The binder covers a patch of a bacterial DUF7768 domain-containing protein where short strands are flanked by helices and loops, presenting a mixture of nonpolar side chains, charged groups and exposed backbone. It is a 63-residue minibinder that meets this surface with its second and third helices and the loop between them.

Target sequence: MKRPLAYITAAWSGDHAADTKQAAQYCRAVYEAGFSPICPCLYLPLFLNGAIPEEHKSGIDMSRDLLRRAHVVVVCGDGMNEDMKNDITIAGRLNITATTLNGILTVKTQGQEKDHASPKEPHRTDL

Starting binder sequence: SAIERLADMRAEVIRTGSPKKLRRLSKAVAEVIAREGDDGRGLEIFFTFMDSAFQAVRRRRAQ

Co-folded model of the target and the binder:
Amino acid sequence: MKRPLAYITAAWSGDHAADTKQAAQYCRAVYEAGFSPICPCLYLPLFLNGAIPEEHKSGIDMSRDLLRRAHVVVVCGDGMNEDMKNDITIAGRLNITATTLNGILTVKTQGQEKDHASPKEPHRTDL
Amino acid sequence: SAIERLADMRAEVIRTGSPKKLRRLSKAVAEVIAREGDDGRGLEIFFTFMDSAFQAVRRRRAQ
């Protein structure tokens, strides 16, 4: 069963260490919800220098390429900045749903687990 | 109003469980948020309309 791809957008602080920790926490929550997380903020700074204009633009382009391939965009955190609004707008133009971290929290269903008293996991496979 | 239109769209998504209508709702919410100057307002609007609609469609598809 293929995990749907979830592109993570958030109001990153600019403090790399704090943002990496927060990105990892969002990625973990998205994984637990049954999605494959995409979070460029987690790894692009490891090999791109945003102070170099070409590398800054490449980071934006690569992030957009990844967003385009996502099945859903997940808005994380309790703030919304212009970058996040842009991500949500792009998703809208591409017919990709944007939702919240709370909205992707696992809805457990009995369909896959086949248990009378058990919590559920998604799903139908058409998926 | 714009908010009333979003509420009607959300109700339709929840009623039908339609992924297509969910995508339309998401786009409409994005358009409303783009016009807001207050970050708190935009996030509140987004949460109001997208949490329950997304979960409703996900539940339908999971069954």

Every structure and binding outcome here is computed, and none is measured. Each variant is made from the incumbent, the best design so far, and compared with it. Edits always refer to the binder.

## D39I and F46N

Were the binder to carry D39I and F46N, how would it fare against the starting design?

Result: Likely far worse. Binder Phe46, on helix 3, originally rests against target Val75, Met80 and the strand from Ala98 to Thr100, while binder Asp39 has no steady partner. The variant cannot be placed on the target with confidence. A small, polar asparagine plausibly suits this largely nonpolar patch poorly, though neither edit is tested alone.

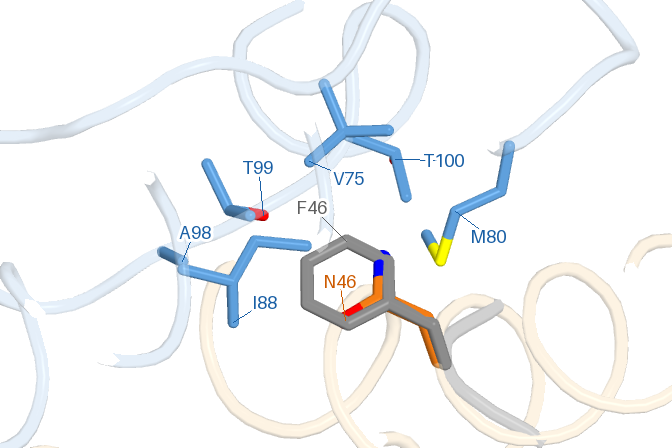
F46N, laid onto the earlier pose near target Val75, Met80 and Ala98, with the old side chain gray, the new one orange and target residues blue. These views use one predicted model apiece and draw its polar contacts as dashes; a bond that most other predictions lack is treated as absent in the text.

## R58Y

Can I order R58Y without worrying about losing binding?

Result: No, predicted binding drops. Binder Arg58, late in helix 3, hydrogen-bonds to the backbone of target Ala33 and Ile104 and leans on target Phe35. Tyrosine trades these for contact with target Val107, and binder Gln55 switches its hydrogen bond from target Asn102 to Thr106. Arginine's spread of donors probably bridges backbone carbonyls in a way tyrosine cannot.

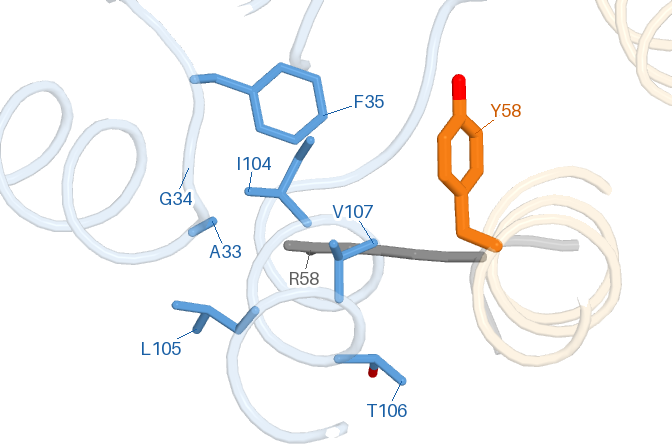
R58Y beside target Ala33, Phe35, Ile104 and Val107.

## D39W

Does D39W impair binding to the target?

Result: Yes, modelled binding is severely impaired. Unlike aspartate, tryptophan at the start of helix 3 reaches target Met80, Glu82 and Lys85, while binder Phe46 loses touch with that methionine. The bulky indole may disturb neighbouring packing, so added contact need not mean a better fit.

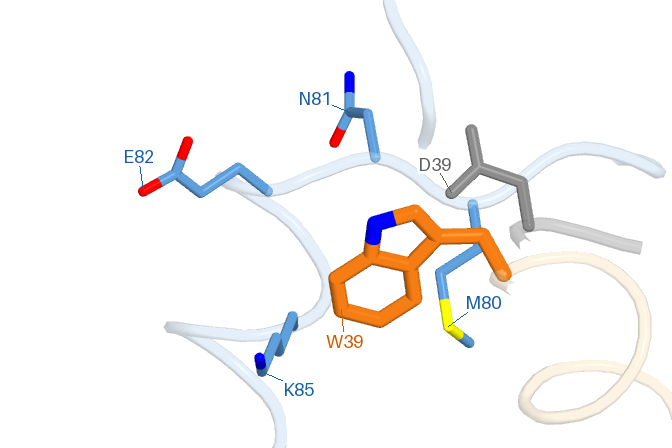
D39W beside target Met80, Asn81, Glu82 and Lys85.

## M50F and F54Y

Relative to the incumbent, is the variant with M50F and F54Y a tighter or a looser binder?

Result: Much looser, by prediction. On helix 3, binder Met50 only grazes the target strand, whereas binder Phe54 nestles among target Phe35, Val72, Thr97, Thr99, Gly103 and Ile104. No reliable bound arrangement emerges for the variant. Burying a hydroxyl at 54, crowding the strand with a ring at 50, or both could be responsible.

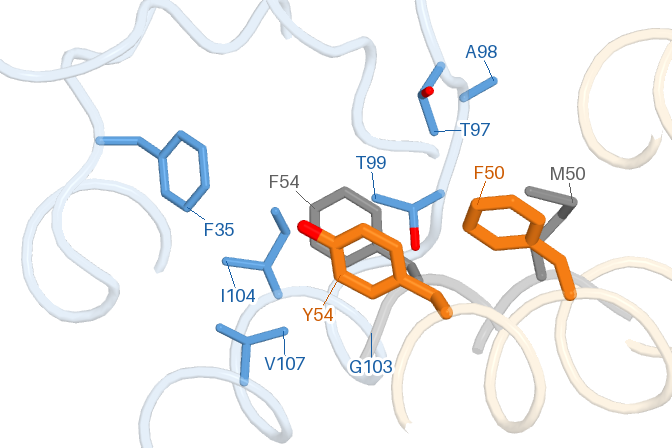
F54Y and M50F near target Phe35, Thr97, Thr99 and Ile104.

## D39L

How would a binder carrying D39L fare relative to the incumbent?

Result: Likely better, and D39L is carried forward. Where aspartate had no lasting contact, leucine lies against target Met80, Asn81, Glu82 and Lys85. Binder Lys27 and Asp51 gain hydrogen bonds to the target backbone, though some packing elsewhere goes. Leucine probably suits the methionine and the hydrocarbon stems of the charged residues without tryptophan's bulk. Binder Phe46 leaves target Met80 here too, so that loss alone cannot explain the tryptophan result.

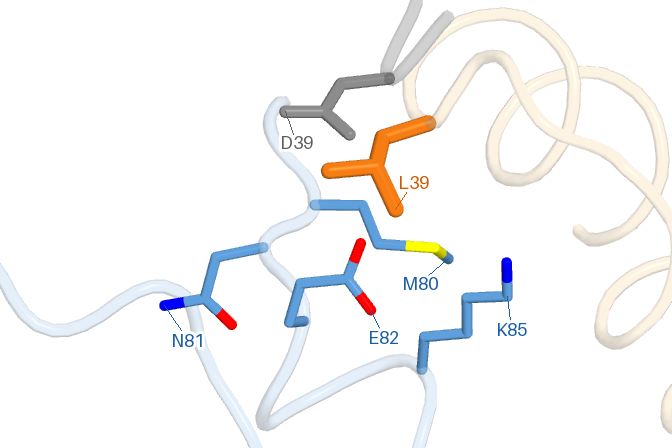
D39L with target Met80, Asn81, Glu82 and Lys85.

## G37P and F47K

Can I order G37P with F47K and expect to keep binding?

Result: Yes, binding is expected to improve, and both edits join the incumbent. On helix 3, binder Phe47 rested on target Thr100; lysine instead forms a salt bridge with target Asp78 and a hydrogen bond to the backbone of target Gly77. In the binder's loop, Pro37 brushes target Lys85, where glycine had no steady contact. Charge pairing or a stiffer loop could each help, and their shares cannot be separated.

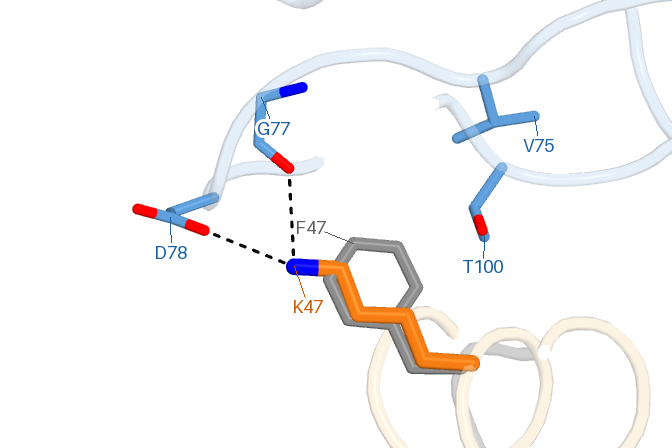
F47K near target Val75, Gly77, Asp78 and Thr100.

## S26A

Does S26A weaken this binder's hold on the target?

Result: No; predicted binding is left intact, and the incumbent stays. Binder Ser26, on helix 2, touches target Thr97 and hydrogen-bonds to the backbone of target Ala98. Alanine keeps only the packing. The bond may be worth little more than one to water, or new contact between binder Ala34 and target Thr89 may compensate.

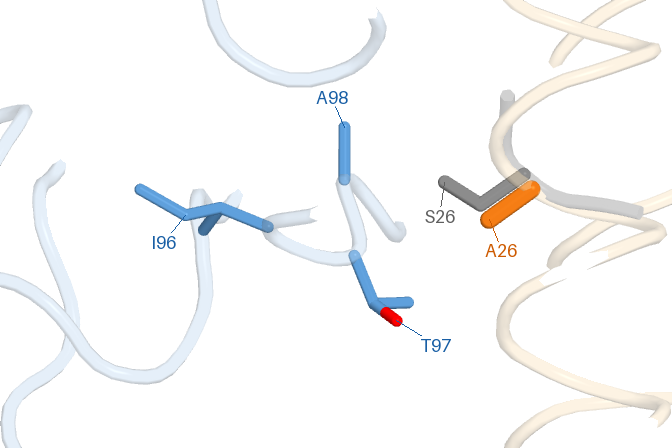
S26A beside target Ile96, Thr97 and Ala98.

## R23Y and I33M

Do R23Y and I33M together make a tighter or a looser binder than the incumbent?

Result: Far looser, as modelled. Both helix 2 positions previously just skimmed the target. Now binder Tyr23 hydrogen-bonds to target Asn95, and binder Met33 presses on target Lys85 and Ile88. Meanwhile, binder Leu39 loses target Glu82 and Lys85, and binder Asp51 loses its bond to target Asn102. The new contacts may displace more useful ones, though neither edit can be singled out.

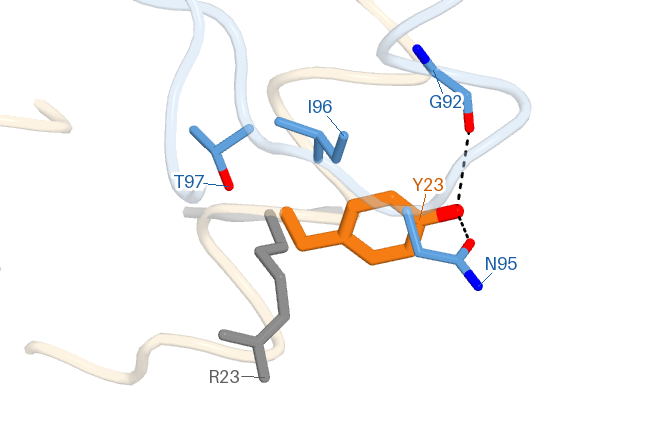
R23Y near target Gly92, Asn95 and Thr97.

## V57L

Were the binder to carry V57L, how would it compare with the incumbent?

Result: Likely worse. Neither valine nor leucine at this helix 3 position touches the target consistently, so the contacts do not explain the result.

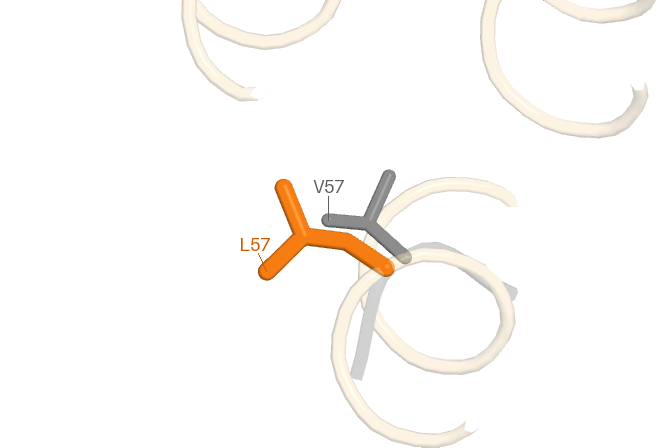
V57L, with no target residue close enough to be drawn.

## R23A

Can I order R23A without giving up binding?

Result: Yes, predicted binding holds steady, and the incumbent is unchanged. Binder Arg23 makes only glancing contact with target Asn95 and Thr97, as does alanine. The long, charged side chain appears to contribute little here.

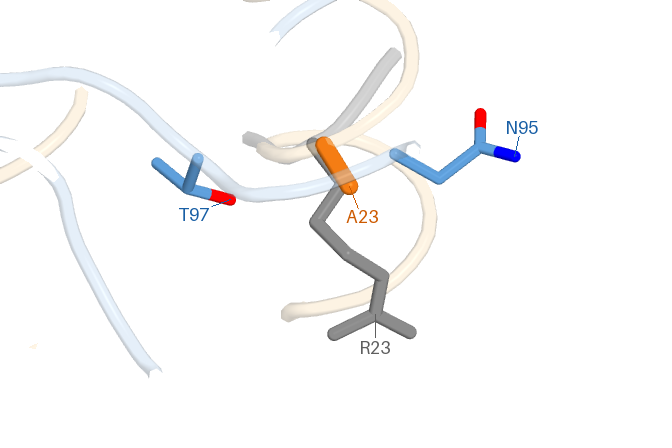
R23A beside target Asn95 and Thr97.

## A30S and Q55P

Does combining A30S with Q55P impair binding?

Result: No; computed binding is about the same, and neither edit is kept. On helix 2, binder Ser30 meets target Ile88 just as alanine did. Proline gives up binder Gln55's hydrogen bond to the backbone of target Asn102 and its contact with target Gly103. The pose shifts: binder Phe54 loses part of its packing, while binder Met50 gains a backbone hydrogen bond with target Thr99. Proline usually strains a helix, and these contacts do not readily explain why it is tolerated.

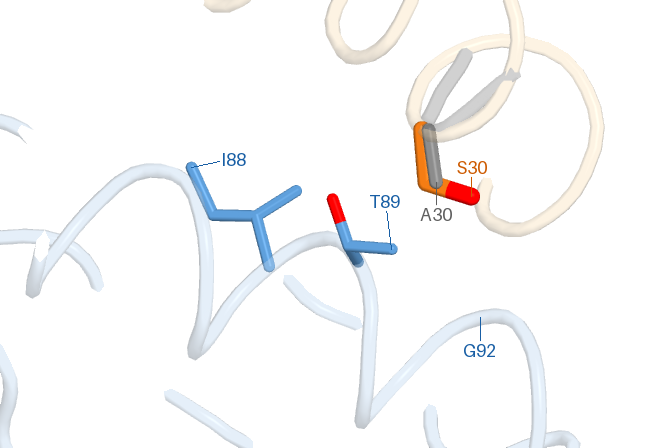
A30S near target Ile88, Thr89 and Gly92, with the old binder laid onto the new pose.

## L39F

Relative to the incumbent, is the L39F variant tighter or looser?

Result: Neither; predicted affinity roughly matches, so leucine stays. Phenylalanine covers the same target residues, Met80, Asn81, Glu82 and Lys85. The site seems to accept a single ring, unlike tryptophan's larger fused rings, without rewarding it.

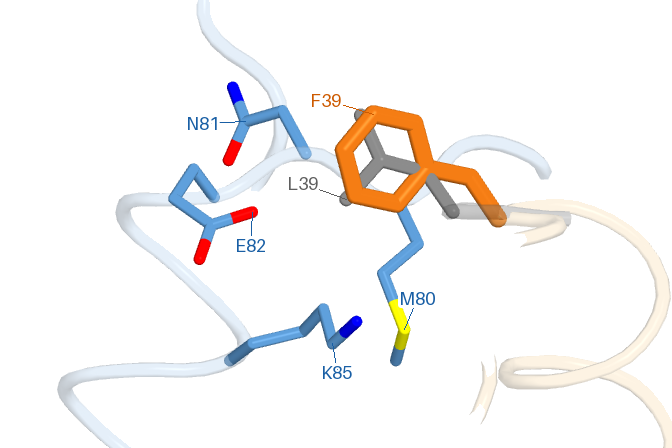
L39F against target Met80, Asn81, Glu82 and Lys85.

## K27Y and K47L

How would the binder fare against the incumbent if it carried K27Y and K47L?

Result: Likely worse. Binder Lys27, on helix 2, hydrogen-bonds to the backbone of target Gly92, whereas tyrosine simply lies against target Gly92 and Arg93. Binder Leu47 touches target Thr100, giving up lysine's links to target Gly77 and Asp78. Both edits exchange polar interactions for packing, and either exchange could account for the decline.

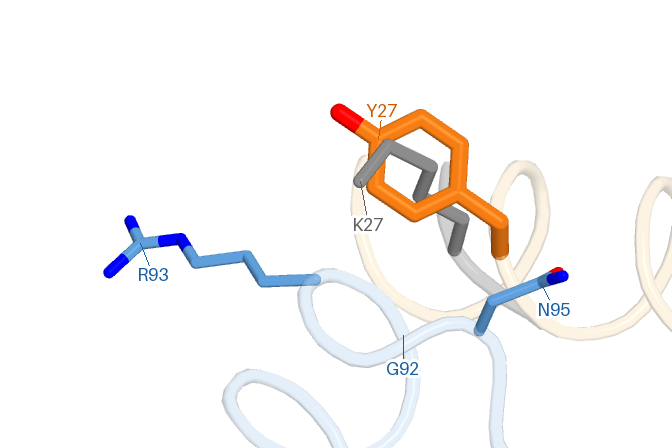
K27Y beside target Gly92, Arg93 and Asn95.

## R23G

Can I order R23G without worrying about weaker binding?

Result: Yes, binding is expected to hold, though the edit is not adopted. Binder Arg23's faint contact with target Asn95 disappears, and glycine only skims target Thr97. As with alanine, this suggests the interface needs no side chain here.

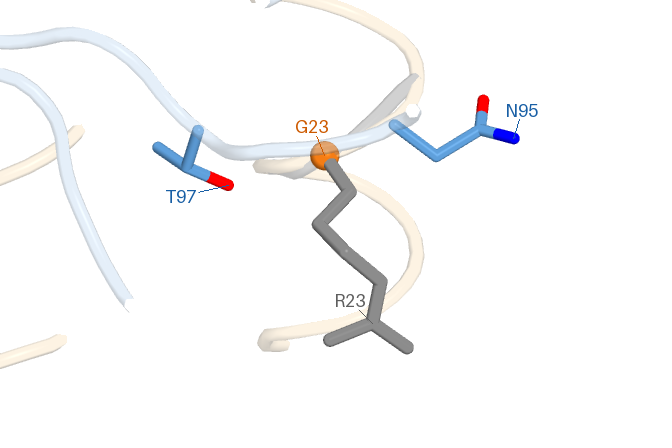
R23G near target Asn95 and Thr97.

## A34G and L39E

Do A34G and L39E impair binding to the target?

Result: Yes, predicted binding is impaired. Binder Glu39 keeps leucine's contacts with target Met80 and Asn81 but loses target Glu82 and Lys85. Glycine at 34 drops alanine's light touch on target Thr89, and binder Lys27 and Lys47 lose their polar links. Repulsion from target Glu82 would fit leucine's advantage over aspartate, but glycine may also loosen helix 2.

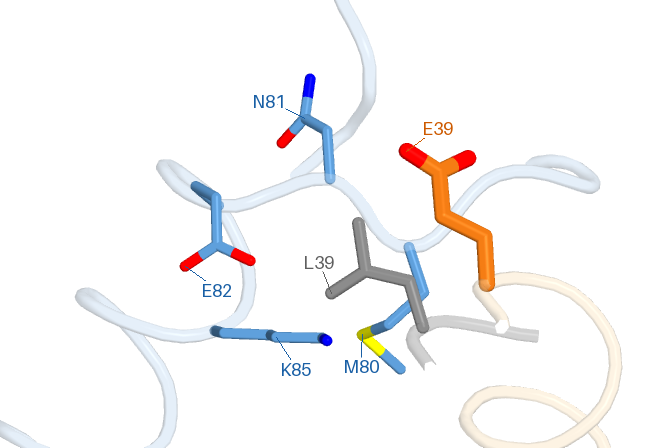
L39E beside target Met80, Asn81, Glu82 and Lys85.

## R23T and L39Y

Is the variant with R23T and L39Y a tighter or a looser binder than the incumbent?

Result: Neither; modelled affinity is about level, and the incumbent stands. Binder Thr23 turns arginine's faint contacts into packing with target Asn95 and a hydrogen bond to target Thr97. Binder Tyr39 keeps leucine's partners and adds a hydrogen bond to target Glu82, while binder Lys47 loses its bond to target Gly77. The new bonds may do little more than repay the cost of shedding water.

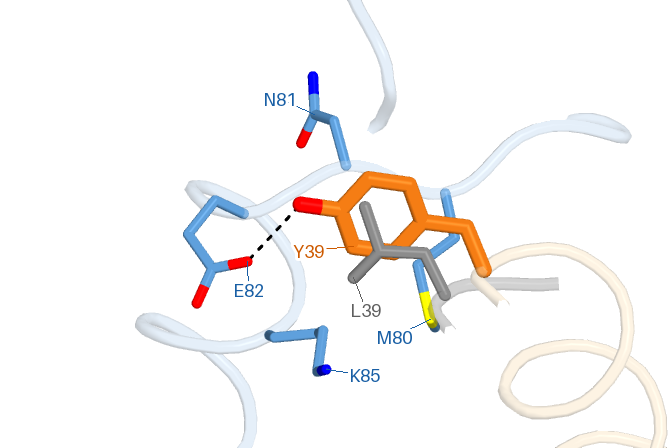
L39Y with target Met80, Asn81, Glu82 and Lys85.

## F46L

Were the binder to carry F46L, how would it fare relative to the incumbent?

Result: Likely better, and F46L is carried forward. Leucine keeps phenylalanine's contacts with target Val75, Ala98, Thr99 and Thr100 but no longer reaches target Ile88. Binder Met50 now settles against target Thr99, and binder Asp51 hydrogen-bonds to that threonine, although binder Lys47 loses target Gly77 and Asp78. A smaller side chain that is still nonpolar may let helix 3 sit more snugly along the strand.

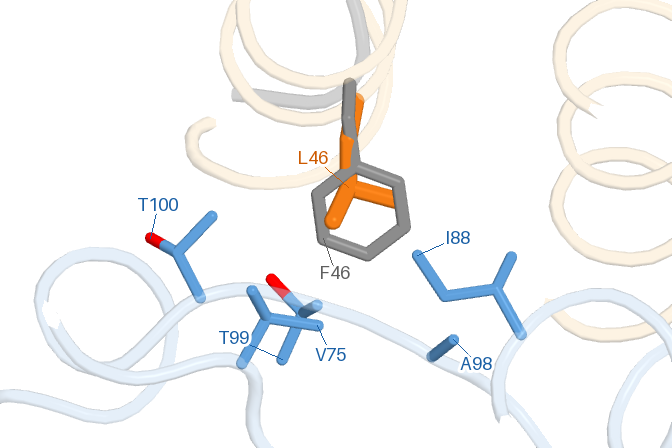
F46L among target Val75, Ile88, Ala98, Thr99 and Thr100.

## K47Q

Can I order K47Q without losing binding?

Result: Yes, computed binding holds steady, and lysine is retained. In this incumbent, binder Lys47 merely grazes target Thr100, and glutamine does likewise. With the salt bridge already gone, removing the charge probably costs little.

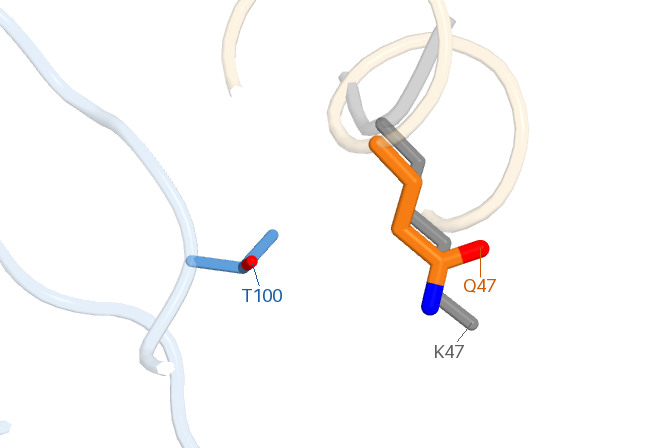
K47Q beside target Thr100.

## Which design ranks best?

The best design carries G37P, D39L, F46L and F47K. It ranks far above the start, and its interface is predicted with confidence.

Final binder sequence: SAIERLADMRAEVIRTGSPKKLRRLSKAVAEVIAREPDLGRGLEILKTFMDSAFQAVRRRRAQ

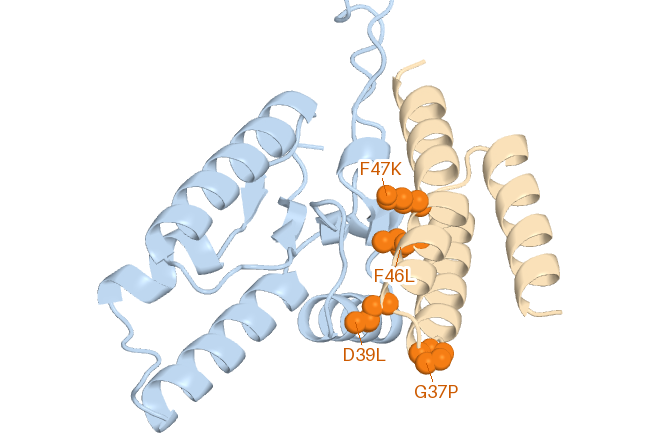
The whole final complex, with the target pale blue, the binder pale orange and the side chains that differ from the start as orange spheres.

## What does this target want from a binder?

The predictions favor a row of well-sized nonpolar side chains along helix 3. At binder position 39, facing target Met80, Asn81, Glu82 and Lys85, leucine does well, with phenylalanine and, in a paired edit, tyrosine about level. Tryptophan and acidic residues are disfavored, though glutamate appears only in a pair. At binder position 46, over target Val75 and Ala98 to Thr100, leucine is preferred to phenylalanine. Binder Phe54 fills the site by target Phe35, Val72 and Ile104. Asparagine at 46, phenylalanine at 50 and tyrosine at 54 call for caution, since each belongs to a pair that fares very poorly.

Around this row, the favored design uses polar groups that often reach the target backbone. Binder Arg58 bridges target Ala33 and Ile104 and is preferred to tyrosine, binder Asp51 bonds to target Thr99, Thr100 and Asn102, and binder Lys27 bonds to target Gly92. There is more freedom at binder positions 23 and 26, which accept small residues, and at 47, where lysine and glutamine serve about equally once leucine occupies 46. Throughout, the predictions favor fit over bulk, and give little reason to enlarge a side chain merely to add contact.